Designing a minibinder against the Chlamydiaceae Skp-like protein

This site on the Skp-like protein from Chlamydiaceae posed a problem of mixed chemistry. Its helices displayed aromatic and aliphatic side chains among charged and amide groups, so a binder had to cover greasy surface without stranding polar atoms away from water. All structures and outcomes here were computed rather than measured, so every binding effect is a prediction.

Target sequence: MKKLLFSTFLLVLGSTSAAHANLGYVNLKRCLEESDLGKKETEELEAMKQQFVKNAEKIEEELTSIYNKLQDEDYMESLSDSASEELRKKFEDLSGEYNAYQSQYYQSINQSNVKRIQKLIQEVKIAAESVRSKEKLEAILNEEAVLAIAPGTDKTTEIIAILNESFKKQN

Starting minibinder, 84 residues: MSLLEEFEEAAERIMPEDFSSRLTPEEKRLLFQKFFNRIVFHLQVEDPDFDDFSPERQRQLIAAGLRLAREQLLAARRRRRRRR

Here is the predicted structure of the unmutated complex.
Amino acid sequence: MKKLLFSTFLLVLGSTSAAHANLGYVNLKRCLEESDLGKKETEELEAMKQQFVKNAEKIEEELTSIYNKLQDEDYMESLSDSASEELRKKFEDLSGEYNAYQSQYYQSINQSNVKRIQKLIQEVKIAAESVRSKEKLEAILNEEAVLAIAPGTDKTTEIIAILNESFKKQN
Amino acid sequence: MSLLEEFEEAAERIMPEDFSSRLTPEEKRLLFQKFFNRIVFHLQVEDPDFDDFSPERQRQLIAAGLRLAREQLLAARRRRRRRR
Repeated sequence: MKKLLFSTFLLVLGSTSAAHANLGYVNLKRCLEESDLGKKETEELEAMKQQFVKNAEKIEEELTSIYNKLQDEDYMESLSDSASEELRKKFEDLSGEYNAYQSQYYQSINQSNVKRIQKLIQEVKIAAESVRSKEKLEAILNEEAVLAIAPGTDKTTEIIAILNESFKKQN
Repeated sequence: MSLLEEFEEAAERIMPEDFSSRLTPEEKRLLFQKFFNRIVFHLQVEDPDFDDFSPERQRQLIAAGLRLAREQLLAARRRRRRRR
């Protein structure tokens, strides 16, 4: 009698505890850094940054050329008054263009980064629902909501695997 | 004092006296602002978190950029003098 009740009680407690104990979480930073989608999005953002750097360098080369002329007394003395004034005006105008280019960089990079994060989050939600359903979890949480975690509740690797499978099918 | 004002004071102290001697006061301001914006631009490209750094960390990095800009200017002037 006691042996059978004890065995039945352990089986019921074990099953109930296992079903209620399982929350998962996902590390979005790892999804961005380690998934094929995240790596592609990062490469595209870096290419955009490099193009802005190249264009800024082009403006800066012309500004340096004008600066060198303005500092060259012999060259400036060879110019008419109108040519000298035109050169100084060009220095002012290009300096303003350089500052505006920096603002364009920030605006473009910030907008692209927001889109990159939004795209990643949408794909993570789809992958996380697949893991949640398969493993019968109640929820999968963003790692920011987790102050402490038992081993084995981190679902990031499984989610990344699904992200990579989805990426292959779409590309 | 703003980061730009601190930069301008440092640049006045460390750049060669003839760096801006042929420029008008407005051209000199634009030149210093250009160097400041270039330094900040490159820092932001290399580290997207730069804007979130403490003001002290930002100042240290900008000051290092100013020293590098001075070295590049002096090297370029040595090359020009040799070609003359």

Each candidate was made from the incumbent, the best design so far, and compared with it.

1. R38K shortened a basic side chain on the binder's second helix, where Arg38 had lain against target Glu60 and Tyr98 and formed a salt bridge with Glu60. The candidate was predicted to bind better and became the incumbent. Lysine kept the same partners and the salt bridge, so the contacts did not explain the gain.

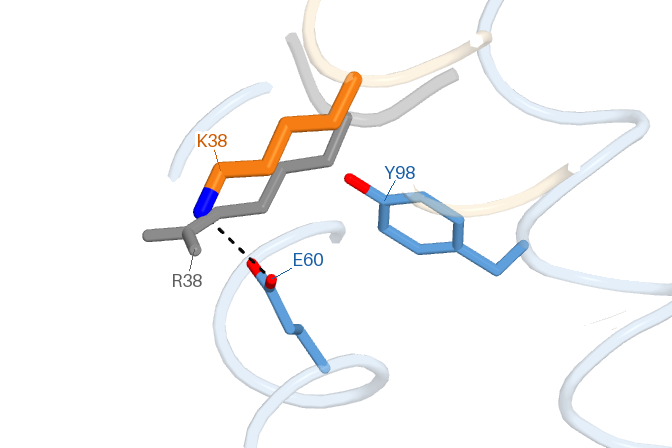
R38K beside target Glu60 and Tyr98, with the old side chain gray, the new one orange and target residues blue. In every panel, a dashed line is a polar contact in that particular model; the text counts only contacts that most of the models share.

2. F19K+F41L replaced two binder rings. Loop residue Phe19 had rested on target Tyr67, its backbone hydrogen-bonding to Tyr67 and Gln71, while Phe41 had covered target Val53 and Tyr105. The pair was predicted to be severely damaging and was dropped. No reliable bound arrangement emerged. Lost aromatic packing was a plausible cause, though neither replacement was isolated.

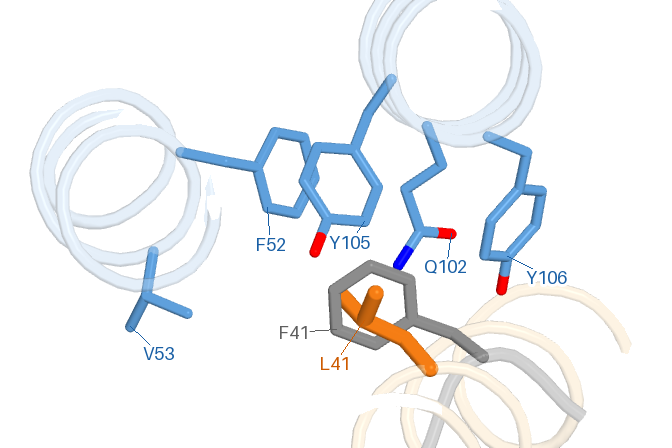
F41L among target Phe52, Val53, Gln102, Tyr105 and Tyr106.

3. F19V+S20N+L31F+D51M altered binder Phe19 on target Tyr67, Ser20 at the fringe of target Gln71, Leu31 against target Tyr67 and Phe91, and Asp51, hydrogen-bonded to target Tyr106. A large predicted loss left the incumbent standing. The binder could not be placed with confidence, perhaps because two side chains that met Tyr67 had changed shape at once.

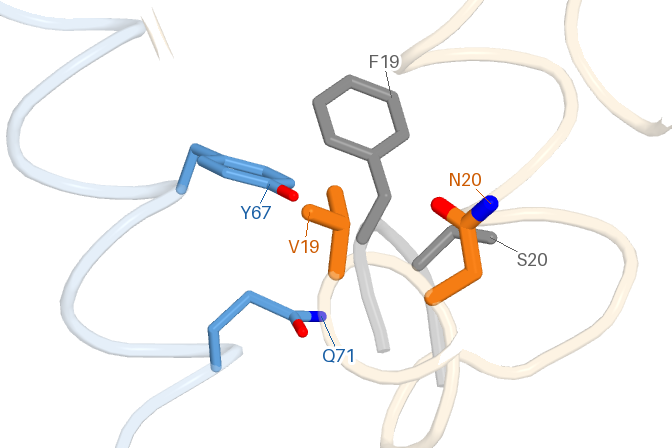
F19V+S20N near target Tyr67 and Gln71.

4. K34Y replaced a second-helix lysine that had paired with target Glu60, touched Tyr98 and made a backbone hydrogen bond to Asn99. This was computed to be favorable and was kept. The ring lay against target Glu60, Leu63 and Tyr98, and binder His42 gained a hydrogen bond to Glu60. Broader packing apparently outweighed losing both salt bridges to Glu60 and contacts with target Tyr106.

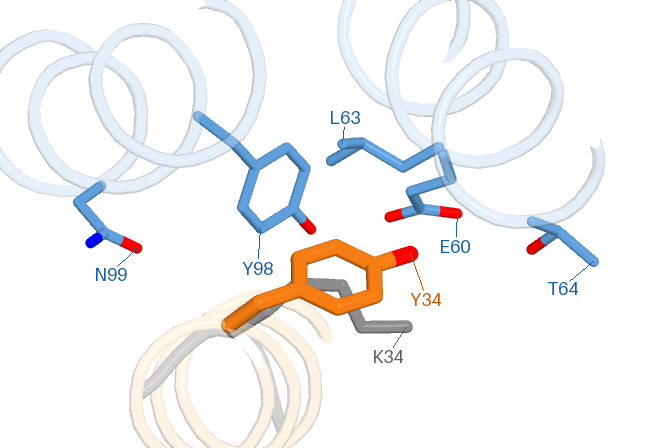
K34Y with target Glu60, Leu63, Tyr98 and Asn99.

5. E26Q neutralized a second-helix glutamate that had no lasting contact with the target. The replacement was predicted to be tolerated, without benefit, and was not adopted. Gln26 formed a hydrogen bond to target Glu92, but such a bond may merely have replaced one to water.

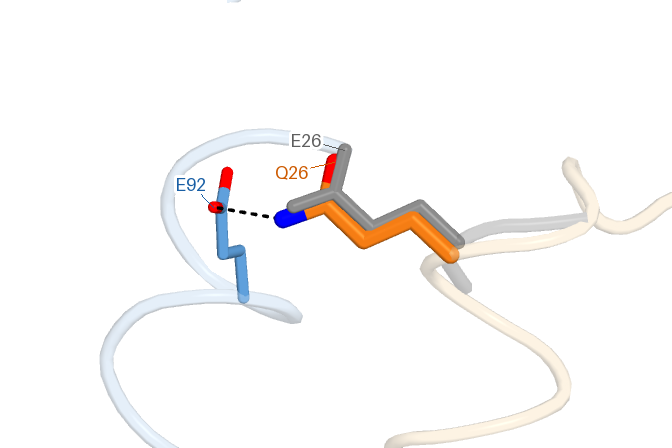
E26Q beside target Glu92.

6. N37S+H42Y changed two hydrogen-bonding residues on the same helix: Asn37 had engaged target Asn99, and His42 target Glu60. Together they were predicted to be advantageous, giving a new incumbent. Both bonds survived, while Ser37 also nestled against target Tyr98 and Gln102, Tyr42 leaned on Glu60, and binder Phe41 reached target Phe52. A closer fit probably helped, though the credit could not be divided.

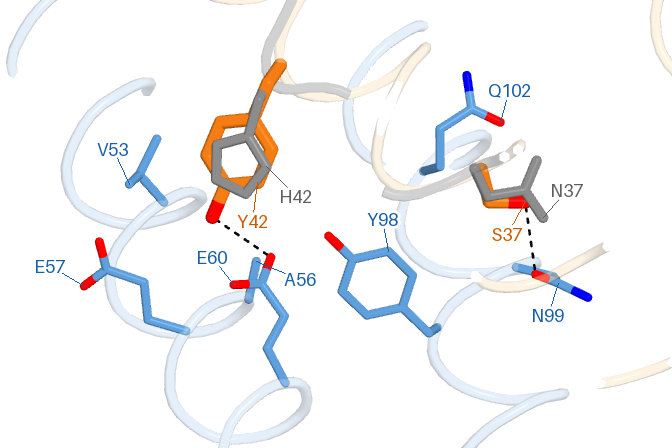
N37S+H42Y with target Glu60, Tyr98, Asn99 and Gln102.

7. K38L put a branched hydrocarbon where the binder's lysine had touched target Glu60 and Tyr98. The candidate was predicted to bind far worse and was rejected. Leucine touched the same residues, suggesting that a positive charge near Glu60 mattered even without a steady salt bridge.

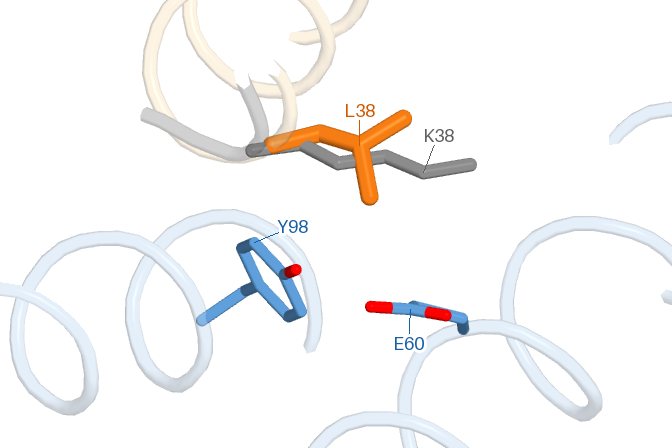
K38L beside target Glu60 and Tyr98.

8. E27V+K38R replaced binder Glu27, which had contacted target Phe91 and formed a salt bridge with Arg88, and binder Lys38, next to target Glu60 and Tyr98. The combination was expected to hurt and was set aside. Both positions kept their packing partners, but the salt bridge vanished, as did backbone hydrogen bonds from binder Asp18 and Arg22 to target Gln71. Those polar losses may have accounted for the result.

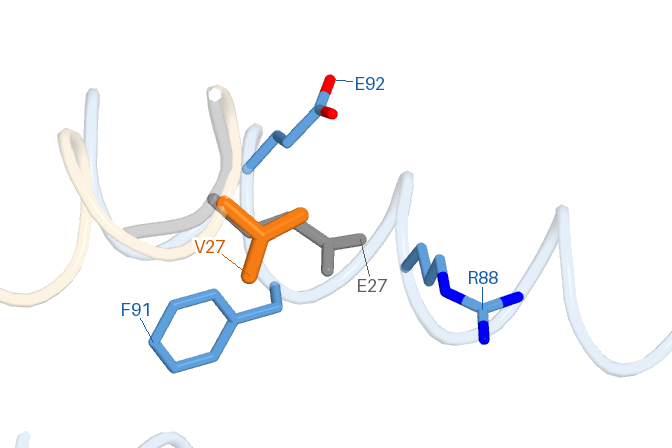
E27V near target Arg88, Phe91 and Glu92.

9. L30A trimmed a second-helix leucine that had rested on target Glu92. Predicted binding was essentially unchanged, so the incumbent stayed. Alanine still touched Glu92 and added a backbone hydrogen bond to target Ser95, but binder Glu27 now sat near the like-charged Glu92, possibly cancelling any benefit.

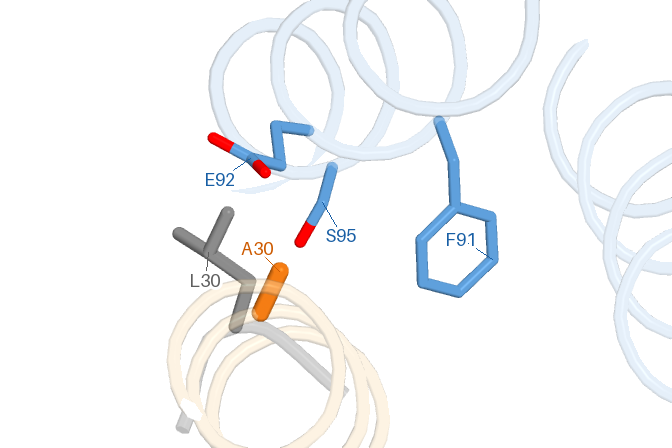
L30A with target Phe91, Glu92 and Ser95.

10. R80H changed an arginine on the binder's third helix that had no persistent target partner. The computed effect was neutral, and arginine was retained. Histidine found no partner either, as suited a position outside the interface.

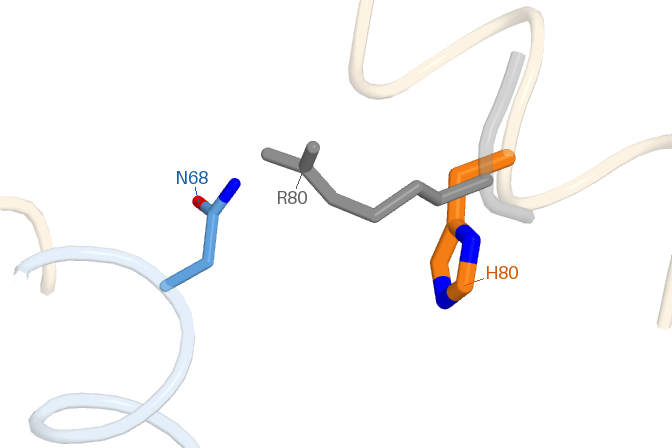
R80H shown with target Asn68.

11. E27V+L30A+Q33S+K38R combined three earlier replacements with one at binder Gln33, which had only grazed target Asn99. On the target, Arg88 and Phe91 had met position 27, Glu92 position 30, and Glu60 and Tyr98 position 38. The result was a predicted gain, and all four were carried forward. Val27 and Ala30 both contacted target Phe91 and Glu92, the Ala30 backbone bonded to target Ser95, and Ser33 hydrogen-bonded to Asn99. Binder Thr24 reached target Arg88, although binder Leu23 lost its packing. Smaller side chains may have seated the helix more closely, with valine removing the repulsion suggested by candidate 9. Q33S was never tried alone, so it could not take the credit.

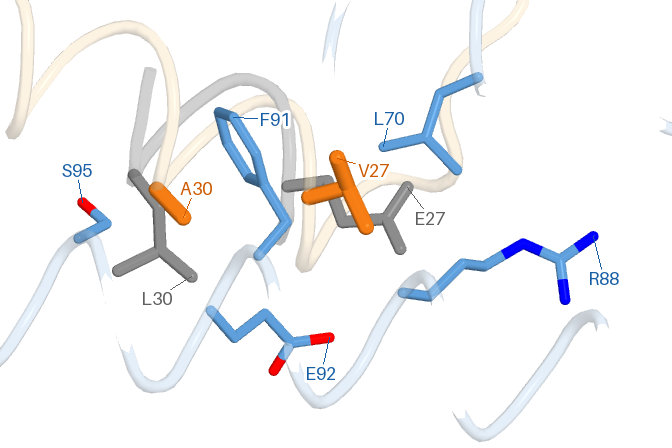
E27V+L30A among target Leu70, Arg88, Phe91, Glu92 and Ser95.

12. A30R+D51N enlarged binder Ala30, which had touched target Phe91, Glu92 and Ser95, and neutralized loop residue Asp51 beside target Tyr106. The pair was predicted to make little difference and was not kept. Packing persisted, but Arg30 lost the backbone bond to Ser95 and formed no salt bridge with Glu92, so its charge seemed to add little.

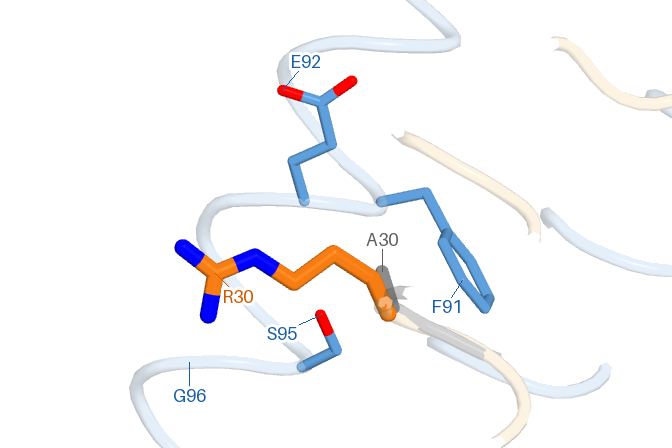
A30R near target Phe91, Glu92, Ser95 and Gly96.

13. F19H+T24D made two binder loop positions more polar: Phe19 had engaged target Tyr67 and Gln71, and Thr24 had touched target Arg88. This was computed to be strongly unfavorable and was discarded. His19 touched Gln71 but lost the Tyr67 packing and the backbone hydrogen bonds. Asp24 gained a salt bridge to Arg88 while approaching the like charge of target Glu85. The new ion pair apparently could not offset that repulsion and the loosened loop.

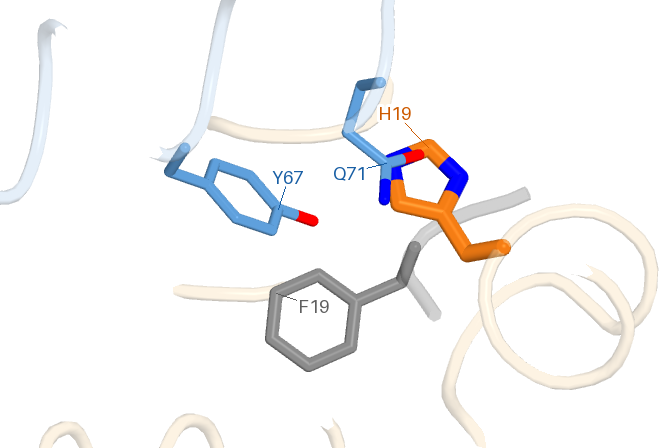
F19H beside target Tyr67 and Gln71.

14. R22L+V27T+R38Y+Q44Y replaced binder Arg22, salt-bridged to target Glu73; Val27, against target Arg88, Phe91 and Glu92; Arg38, against target Glu60 and Tyr98; and Gln44, hydrogen-bonded to target Gln102. The set was expected to hurt badly, and the incumbent remained. No convincing complex was obtained. Removing two positive charges beside target glutamates was one possible reason.

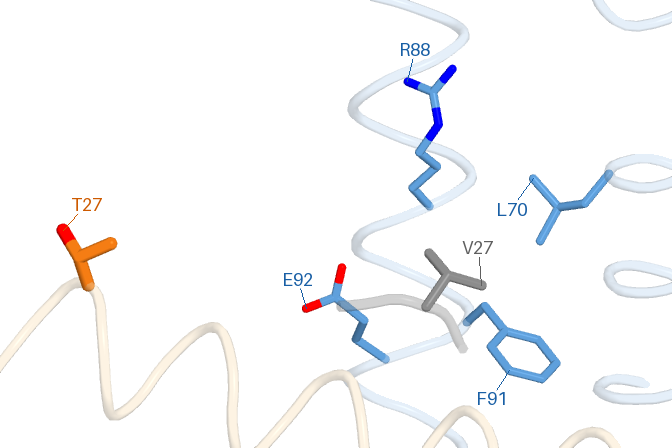
V27T laid onto the incumbent's pose, with target Leu70, Arg88, Phe91 and Glu92.

15. F19W+V27Q+Y34G+Y42S enlarged binder Phe19 on target Tyr67, made Val27 polar beside target Phe91, and removed both binder tyrosines around target Glu60. The predicted loss was large, and nothing was adopted. With no trustworthy pose, the cause stayed uncertain, although the missing rings probably cost packing and glycine tends to destabilize helices.

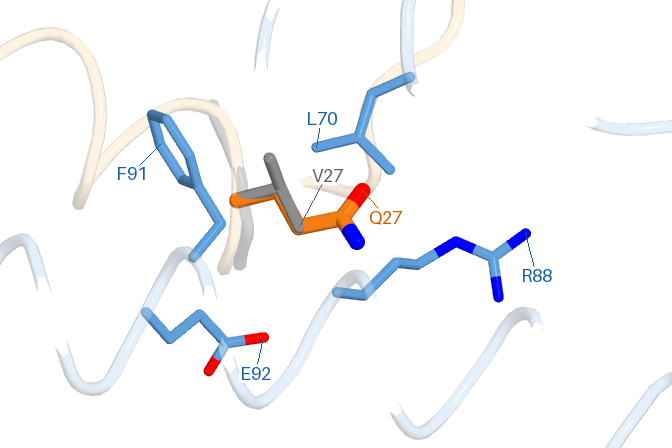
V27Q laid onto the incumbent's pose, with target Leu70, Arg88, Phe91 and Glu92.

The best design was candidate 11, carrying E27V+L30A+Q33S+K34Y+N37S+H42Y relative to the start, with position 38 back at arginine. It was predicted to bind far better than the starting design, and its interface was modelled with confidence.

Final sequence: MSLLEEFEEAAERIMPEDFSSRLTPEVKRALFSYFFSRIVFYLQVEDPDFDDFSPERQRQLIAAGLRLAREQLLAARRRRRRRR

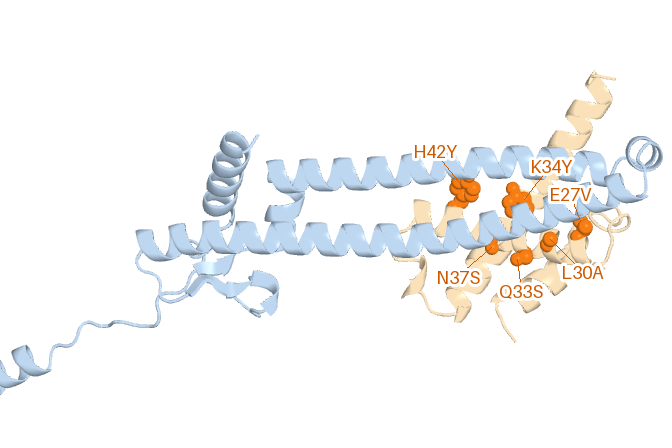
The final complex, with the target pale blue, the binder pale orange and side chains that differ from the start as orange spheres.

Overall, the predictions favored a binder whose second helix carried most of the interface, helped by the preceding loop. In that loop, the preferred design kept Phe19 on target Tyr67 and Arg22 beside target Glu73. Along the helix, it kept hydrophobic Leu31 against target Tyr67 and Phe91, and Phe41 and Val45 against target Val53 and Tyr105, though none of these was varied alone. Around target Glu60 and Tyr98, the predictions favored tyrosines at binder positions 34 and 42, with lysine or arginine at 38. Facing the target stretch from Arg88 to Asn99, they favored small binder residues in combination: Val27, Ala30 and hydrogen-bonding serines at 33 and 37. They disfavored leucine at 38 and every combination that replaced Phe19, and a new hydrogen bond or salt bridge was no guarantee of a predicted gain.